Client: The site I'm looking at features a tyrosine on a loop of a DUF4352 domain-containing protein from Actinomadura. The binder is a nanobody, numbered sequentially rather than by an antibody scheme.

The target is: MTARIAAALTVLGLALTACTNPLSSKAEPSPSKPQETPASPSAPAALQLGTPGTAATPYVAASVTALTYRQPLPGRRLPRTGFEWAGAEVETCMKRSANPAATVAVQAWSLRLPDGSTVQPEEPPATDYEVTLYPVNPRKLPAGACVRGWAVFEVPGKVRASGVVYKARESDSPIAPITWAIGD

The starting nanobody is: QVQLVESGGGLVQAGDSLRLSCAASGLTSSNYVMGWFRQAPGREREFVASIDWSDGSTYGTDSVKGRFAISRDNAKNTMYLQMNSLKPEDTAVYYCAAETQRGPWDFSVYWGQGTQVTVSS

The predicted pose of the binder on its target:
Amino acid sequence: MTARIAAALTVLGLALTACTNPLSSKAEPSPSKPQETPASPSAPAALQLGTPGTAATPYVAASVTALTYRQPLPGRRLPRTGFEWAGAEVETCMKRSANPAATVAVQAWSLRLPDGSTVQPEEPPATDYEVTLYPVNPRKLPAGACVRGWAVFEVPGKVRASGVVYKARESDSPIAPITWAIGD
Amino acid sequence: QVQLVESGGGLVQAGDSLRLSCAASGLTSSNYVMGWFRQAPGREREFVASIDWSDGSTYGTDSVKGRFAISRDNAKNTMYLQMNSLKPEDTAVYYCAAETQRGPWDFSVYWGQGTQVTVSS
């Protein structure tokens, strides 16, 4: 190639002028661009229960899944007046962990109500429930291991949650929120 | 403000050694992991090695085991990657990254600018 700039001349014809541009600069824009529709480009649609989502950082990768939803969820103690217990059976499977301090706990899970509000999980003793609870206290999860259990929520009576949400507490987390739709 | 600055890259011959450095500032606790990633032309960025800043434990990918060693100097808040027996396939831009965990499954991640390592024939 040698500074046989002749090839650069071809590029130059592109670069110096007519093209300012990623790739299709000189040609009129293709009419096939779907950007004319108002885009909500960011978040994927809610998943179906049982469909795994991916949560990852540079050091950690996991499969996270909301498996099953129950409302009411039977338990040993009564909820507050006007409320009922709900539960989501959830699972995290660690695929890669180059951060050996990485932990999982129920606080990453929440419910979304139809009015757009969220409900944070309860932290009850395991003896309150017949079902196996998702860890309330932080638990290290090595690569190749899974943890599955129920997250418990106190929801307003006669209100069915619309989604299960997996979300970091802080908004600047590299792990995007994942939502599973709760059907009727 | 967290900053990570890599240095020590360069052009070397196969079989040579290099030591990369990553100087960190703005990290106020020891509860983080710090490590090295690399990206060869036309390939995805891949994990190389890491060190848990709280206890010094290390983890490295299989392809560099026995040849690369990660270490730290706590007083200088600096991490090192000693690369021995370099091969042409080690040619890449090497990036420093730090990851803190603020709560269960809640992370902050910081990246350096990268340093080029080129290993010839």

How do they meet?

Consultant: Every structure and effect here is a prediction, with no binding measurement behind it. That tyrosine, the target's Tyr59, lies among the binder's Val33, Gly35, Phe37, Phe47, Ser50, Ala97 and Glu99. The binder's CDR2 faces the target loop from Ala98 to Pro100, while CDR3 reaches a hydrophobic patch around the target's Val60 and Tyr166 and a charged loop carrying Glu170.

Client: What does S50T do in CDR2?

Consultant: It is predicted to be damaging. The binder's Ser50 rests against the target's Tyr59 and hydrogen-bonds to the backbone of Ala98, whereas threonine only grazes both. The binder's Phe47 also loses touch with Tyr59, so the added methyl group may fit poorly here. The starting design remains the parent sequence, the best so far, on which each variant is built.

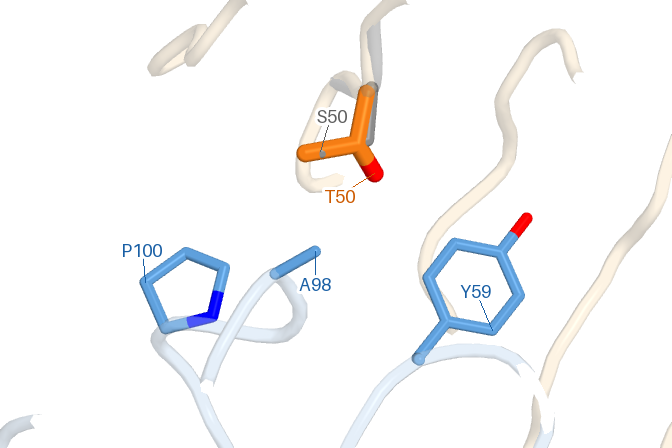
S50T near the target's Tyr59, Ala98 and Pro100, with the old binder overlaid on the new pose, the old side chain gray, the new one orange and target residues blue. Throughout, dashed lines are the polar contacts of just the one model drawn; the discussion ignores those that don't recur across predictions.

Client: And Y59N, at the binder's own Tyr59 in CDR2?

Consultant: That swap is predicted to be advantageous, and it enters the parent sequence. The tyrosine lies against the target's Ala98, while the smaller asparagine merely brushes Ser97 and Ala98. The ring appears dispensable, but the contacts don't explain the gain.

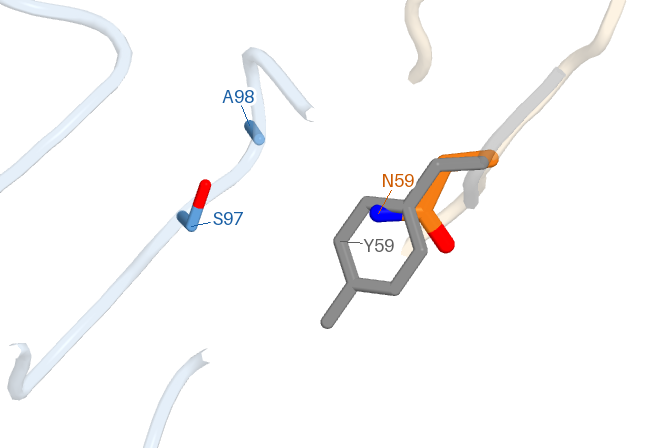
Y59N beside the target's Ser97 and Ala98.

Client: What about W105N in CDR3?

Consultant: The prediction is severely damaging, so tryptophan stays. It covers the target's Ala55, Val60, Ala62, Met94, Tyr166 and Ile175, hydrogen-bonds to Tyr166 and pairs backbone to backbone with Thr103. With asparagine, the binder cannot be placed reliably. A short polar side chain probably serves this greasy patch poorly.

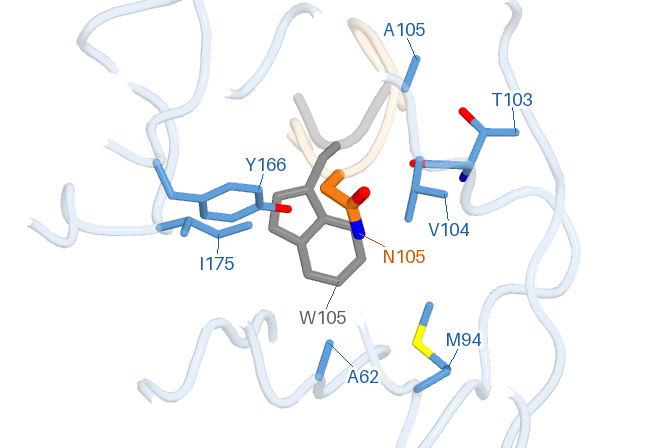
W105N overlaid on the earlier pose, near the target's Ala62, Met94, Tyr166 and Ile175.

Client: How does S50T/D106I fare, spanning CDR2 and CDR3?

Consultant: The pair is predicted to be very damaging and is dropped. The binder's Asp106 hydrogen-bonds to the backbone of the target's Arg169 and Glu170. Isoleucine has no polar side chain to offer and hardly reaches Arg169. The binder's Thr50 touches the target's Tyr59 without bonding to Ala98, and the binder shifts. S50T is unfavorable alone, so both swaps may contribute.

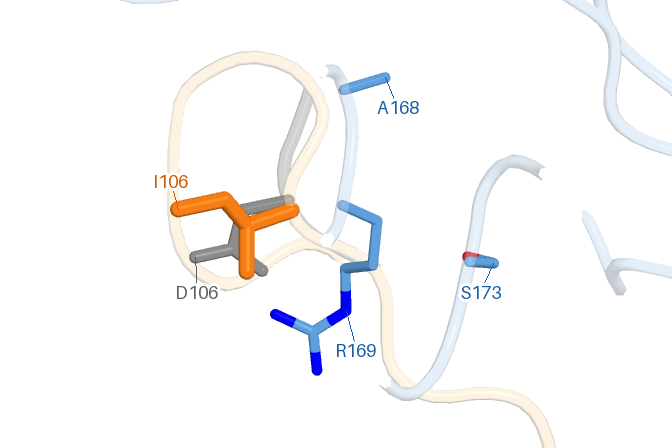
D106I near the target's Ala168, Arg169 and Ser173, with the old binder overlaid on the new pose.

Client: What happens with P104Y/F107Y, both in CDR3?

Consultant: Together they are predicted to be damaging, and neither is kept. Position 104 trades the target's Ala105 for Gln107. At 107, tyrosine retains the target's Thr57 and Ile175 but loses phenylalanine's contacts with Val60 and Ala102. Removing proline may loosen the loop, or the hydroxyl at 107 may suit its nonpolar neighbors badly; this variant can't separate the two.

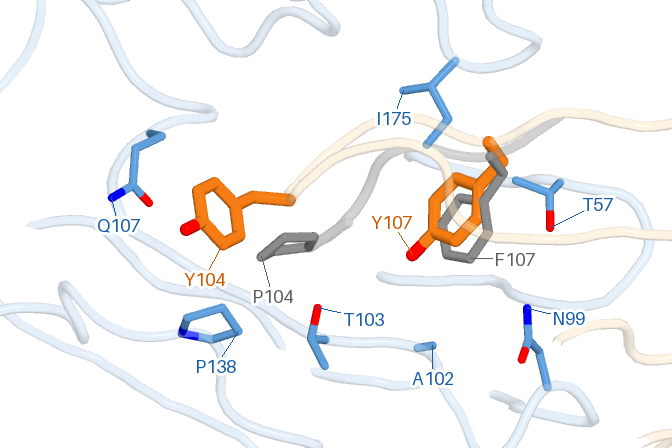
P104Y/F107Y near the target's Thr57, Ala102, Gln107 and Ile175, with the old binder overlaid on the new pose.

Client: And D106N in CDR3?

Consultant: It is predicted to be damaging, so aspartate remains. Asparagine removes a like-charge pairing with the target's Glu170 and still hydrogen-bonds to that residue, which even gains a salt bridge to the binder's Arg102. But contacts with the target's Ala168 and Arg169 disappear, and the binder's Phe107 leaves Ile175. Aspartate's fit against the loop backbone seems to outweigh the repulsion.

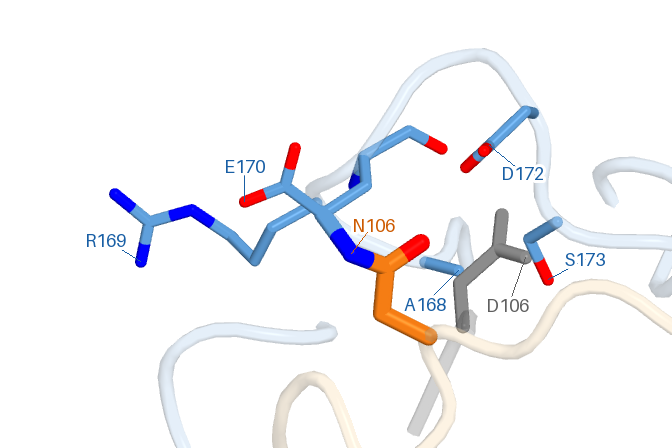
D106N beside the target's Ala168, Arg169, Glu170 and Asp172.

Client: What does D52S do in CDR2?

Consultant: This one is predicted to be advantageous and joins the parent sequence. Aspartate only skims the target's Pro100. Serine settles against the target's Asn99 and hydrogen-bonds to its backbone, and the binder's Asp55 and Ser57 gain hydrogen bonds to Asn99 too. Although the binder's Val33 loses that residue, a small, neutral hydroxyl plausibly lets CDR2 close around it.

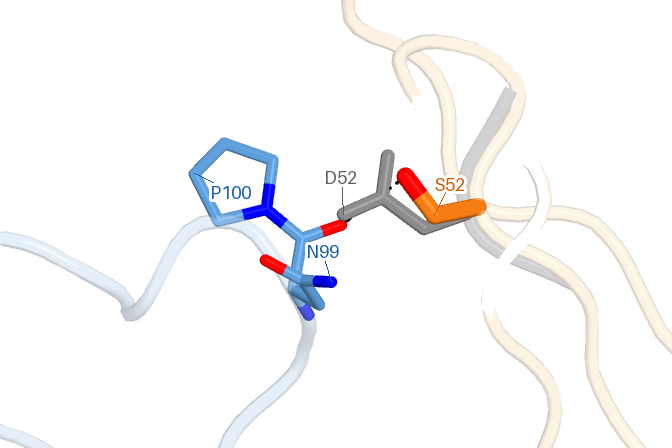
D52S by the target's Asn99 and Pro100, with the old binder overlaid on the new pose.

Client: How about S57T, further along CDR2?

Consultant: It is predicted to be tolerated, with essentially no change, so the parent sequence stands. Threonine preserves serine's hydrogen bond to the target's Asn99 and adds some packing there. The binder repositions, with no net benefit.

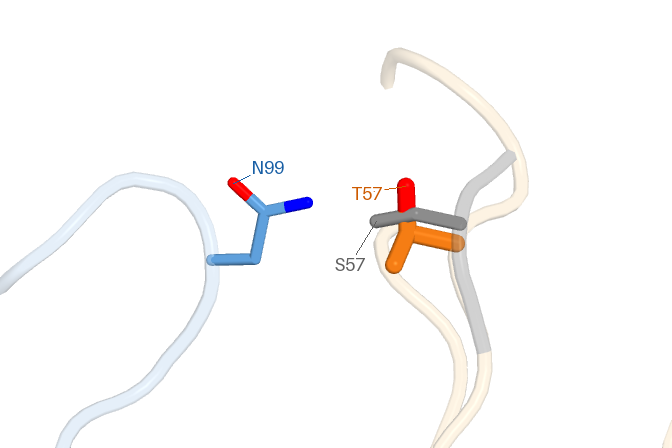
S57T next to the target's Asn99.

Client: What is the outcome of V33Y in CDR1?

Consultant: Heavily damaging, by prediction, and valine is retained. Valine sits against the target's Tyr59 and Ala98, whereas tyrosine extends to Asn99, Pro100 and Ala101. The binder's Ser52 and Asp55 lose their hydrogen bonds to Asn99, suggesting that the large ring interferes with CDR2's hold on that loop.

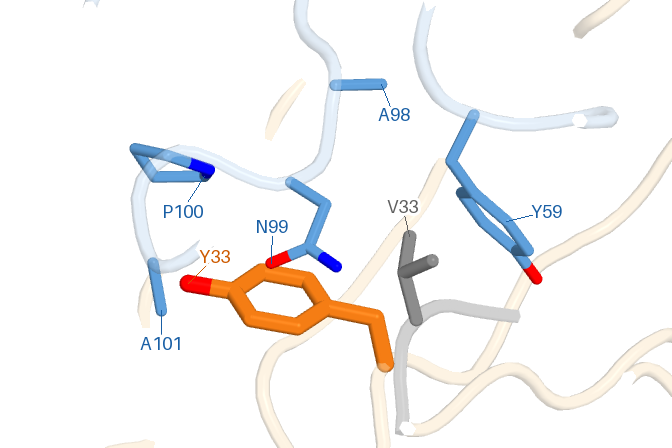
V33Y among the target's Tyr59, Ala98, Asn99, Pro100 and Ala101.

Client: And S50A in CDR2?

Consultant: Alanine is predicted to be damaging and is not adopted. Like serine in this parent sequence, it touches the target's Tyr59. The differences lie nearby: the binder's Ser52 leaves the target's Asn99 for Pro100, and Val33 trades Ala98 for Asn99. With threonine also unfavorable, serine's size and hydroxyl together may help seat its neighbors.

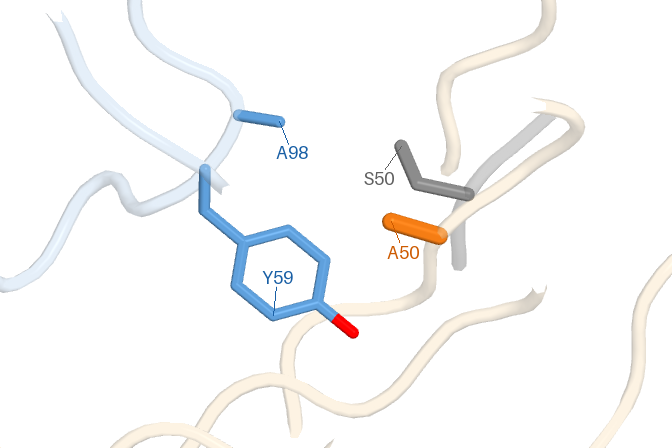
S50A beside the target's Tyr59 and Ala98.

Client: What about A98M/V109R in CDR3?

Consultant: The combination is predicted to be severely damaging and is discarded. The binder's Ala98 is only just in reach of the target's Tyr59, and its Val109 leans on Pro58. The variant yields no dependable arrangement, so there are no new contacts to interpret. Added bulk or the new charge could be responsible, and neither swap can be singled out.

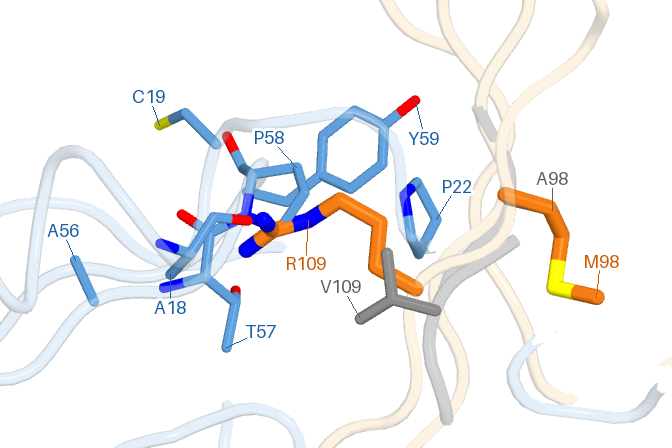
A98M/V109R overlaid on the earlier pose, near the target's Thr57, Pro58 and Tyr59.

Client: How does S57G fare in CDR2?

Consultant: The prediction is that it's tolerated, with no real difference, and serine stays. Glycine gives up the hydrogen bond to the target's Asn99 and scarcely contacts it, while the binder shifts. That particular bond therefore seems to count for little.

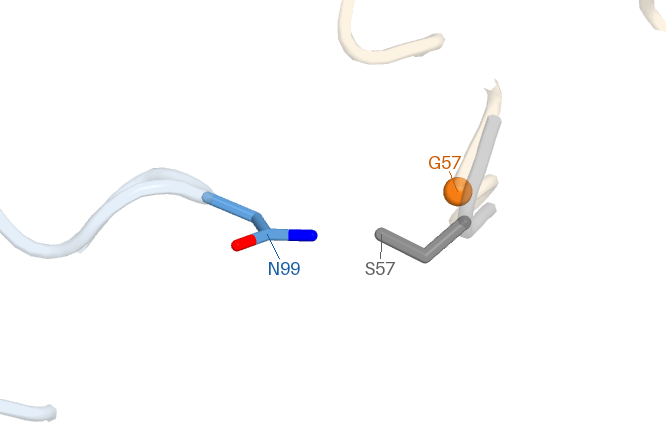
S57G near the target's Asn99.

Client: And S57T/W105M, across CDR2 and CDR3?

Consultant: The pair is predicted to be advantageous, and both swaps enter the parent sequence. The binder's Thr57 bonds to and rests against the target's Asn99. Methionine gives up tryptophan's contacts with the target's Ala55, Ala62 and Ile175, keeps Val60 and Tyr166, and adds Val104 and a backbone pairing with Thr103. The binder's Gln101 now reaches the target's Ala102, and its Pro104 reaches Val104 and Pro138.

Since S57T alone changes little, methionine is the likelier source of the gain, at least alongside Thr57. Unlike asparagine it stays hydrophobic, and its flexibility may let CDR3 settle closer.

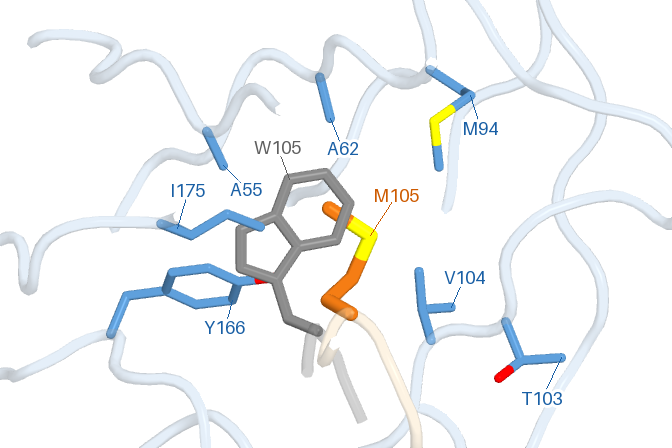
W105M among the target's Ala62, Thr103, Val104, Tyr166 and Ile175.

Client: What does Q101Y do in CDR3?

Consultant: It is predicted to be damaging, so glutamine is kept. Glutamine touches the target's Ala102 and hydrogen-bonds to both the backbone and side chain of Thr103. Tyrosine still bonds to Thr103 but loses the backbone bond and Ala102. The binder's Met105 also leaves the target's Val104, and its Thr57 leaves Asn99. A slim amide, able to donate and accept, seems the better match.

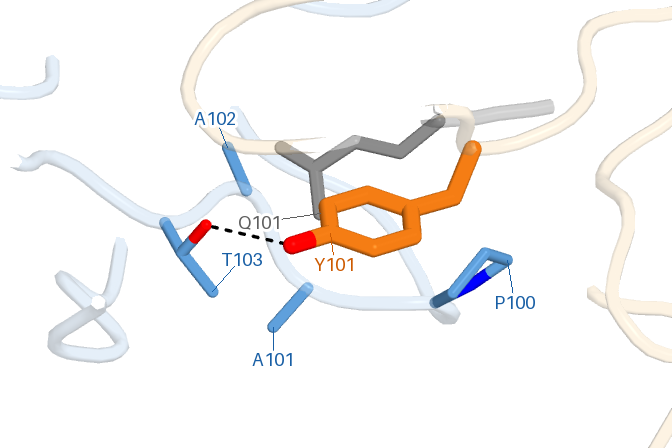
Q101Y near the target's Pro100, Ala101, Ala102 and Thr103.

Client: What about G35D in CDR1?

Consultant: That is predicted to be very damaging and goes no further. The backbone of the binder's Gly35 hydrogen-bonds to the target's Tyr59, and with aspartate no credible complex emerges. Glycine probably leaves room for the ring, which a charged side chain would crowd.

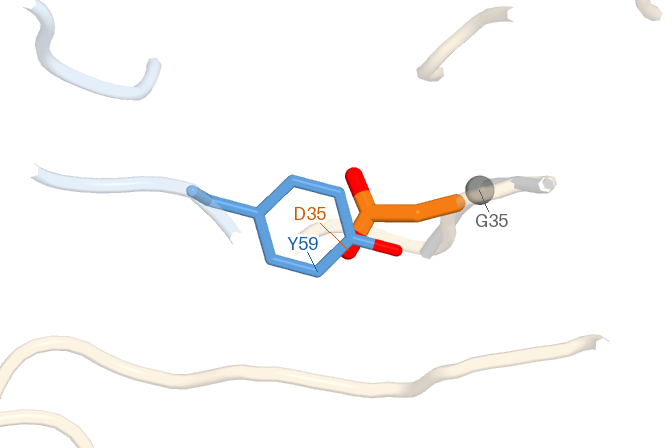
G35D overlaid on the earlier pose, beside the target's Tyr59.

Client: How does V33Y/D106E fare, in CDR1 and CDR3?

Consultant: The variant is predicted to be strongly damaging, leaving the parent sequence unchanged. The binder's Tyr33 retains valine's partners and adds the target's Asn99 and Pro100, with a hydrogen bond to the Pro100 backbone. Glu106 keeps aspartate's backbone bond to the target's Glu170, and the like-charge pairing, while adding a bond to Arg169.

Elsewhere, the binder's Phe47, Ser52 and Met105 lose packing against the target's Tyr59, Asn99 and Val60, respectively. New contacts may thus come at the expense of better ones. V33Y is very unfavorable alone, so glutamate's own effect remains unclear.

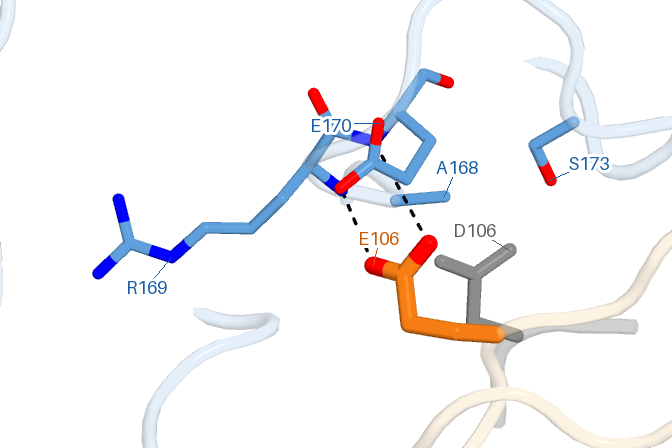
D106E by the target's Ala168, Arg169, Glu170 and Ser173.

Client: And S52R in CDR2?

Consultant: Arginine is predicted to be damaging, and serine stays. The long side chain rests on the target's Pro100 instead of bonding to the backbone of Asn99, and the binder's Asp55 and Thr57 lose their bonds to Asn99 as well. As with aspartate, a larger, charged residue seems to keep CDR2 from closing in.

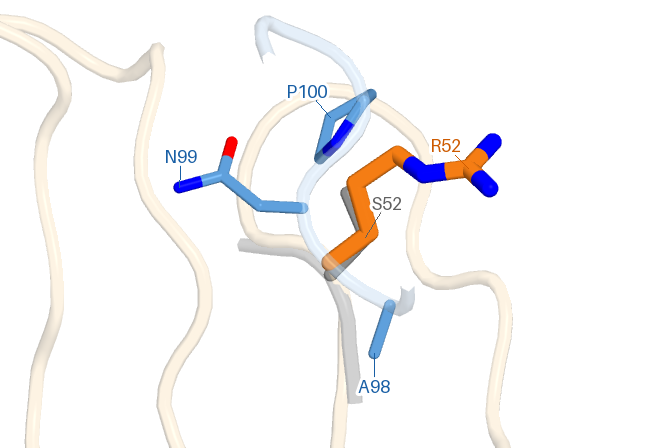
S52R near the target's Ala98, Asn99 and Pro100.

Client: What happens with A97L at the base of CDR3?

Consultant: It is predicted to be severely damaging and is not kept. Leucine preserves alanine's packing and backbone hydrogen bond with the target's Tyr59 and adds Pro58. However, the binder moves, and its Thr57 no longer nestles against the target's Asn99. Extra bulk beside the tyrosine may force that move, though the contacts alone don't account for so large a loss.

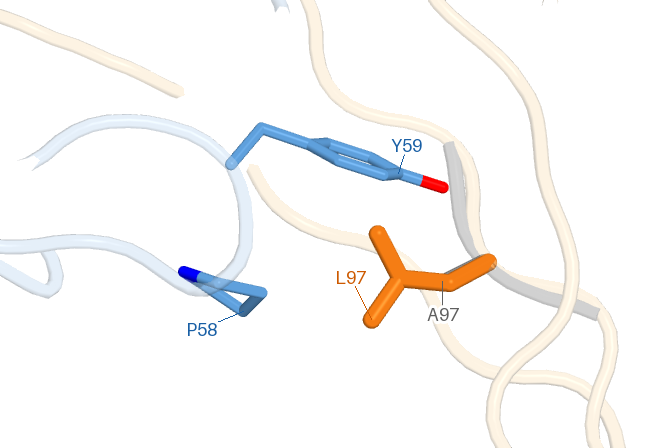
A97L beside the target's Pro58 and Tyr59, with the old binder overlaid on the new pose.

Client: Which design comes out best overall?

Consultant: The one carrying D52S/S57T/Y59N/W105M. It is predicted to be far better than the start, with a confidently modelled interface.

Its sequence is: QVQLVESGGGLVQAGDSLRLSCAASGLTSSNYVMGWFRQAPGREREFVASISWSDGTTNGTDSVKGRFAISRDNAKNTMYLQMNSLKPEDTAVYYCAAETQRGPMDFSVYWGQGTQVTVSS

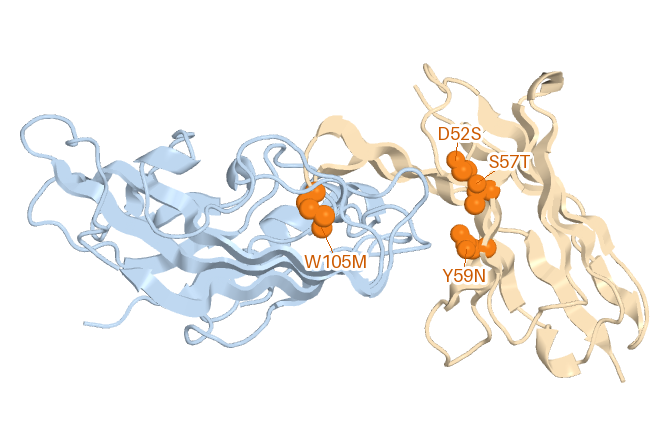
The whole final complex, with the target pale blue, the binder pale orange and side chains that differ from the start as orange spheres.

Client: So what does this target want from a binder?

Consultant: The predictions favor a snug pocket for the target's Tyr59, with small residues at binder positions 33, 35, 50 and 97, namely valine, glycine, serine and alanine, backed by Phe37 and Phe47. At the target's Asn99 they favor a small hydroxyl at binder position 52, supported by Asp55. Position 57 is permissive, and asparagine is preferred to tyrosine at 59.

In CDR3, they favor glutamine at 101 for the target's Thr103, a flexible hydrophobic residue at 105 for Val60, Val104 and Tyr166, and aspartate at 106 against the Glu170 backbone despite the like charge. The binder's Ala98, Pro104, Phe107 and Val109 are sensible to retain, though the evidence comes only from paired swaps.

They disfavor bulk or charge around the target's Tyr59, charged residues at binder position 52, a short polar residue at 105, and large rings at 33 or 101 that gain contacts while displacing their neighbors'.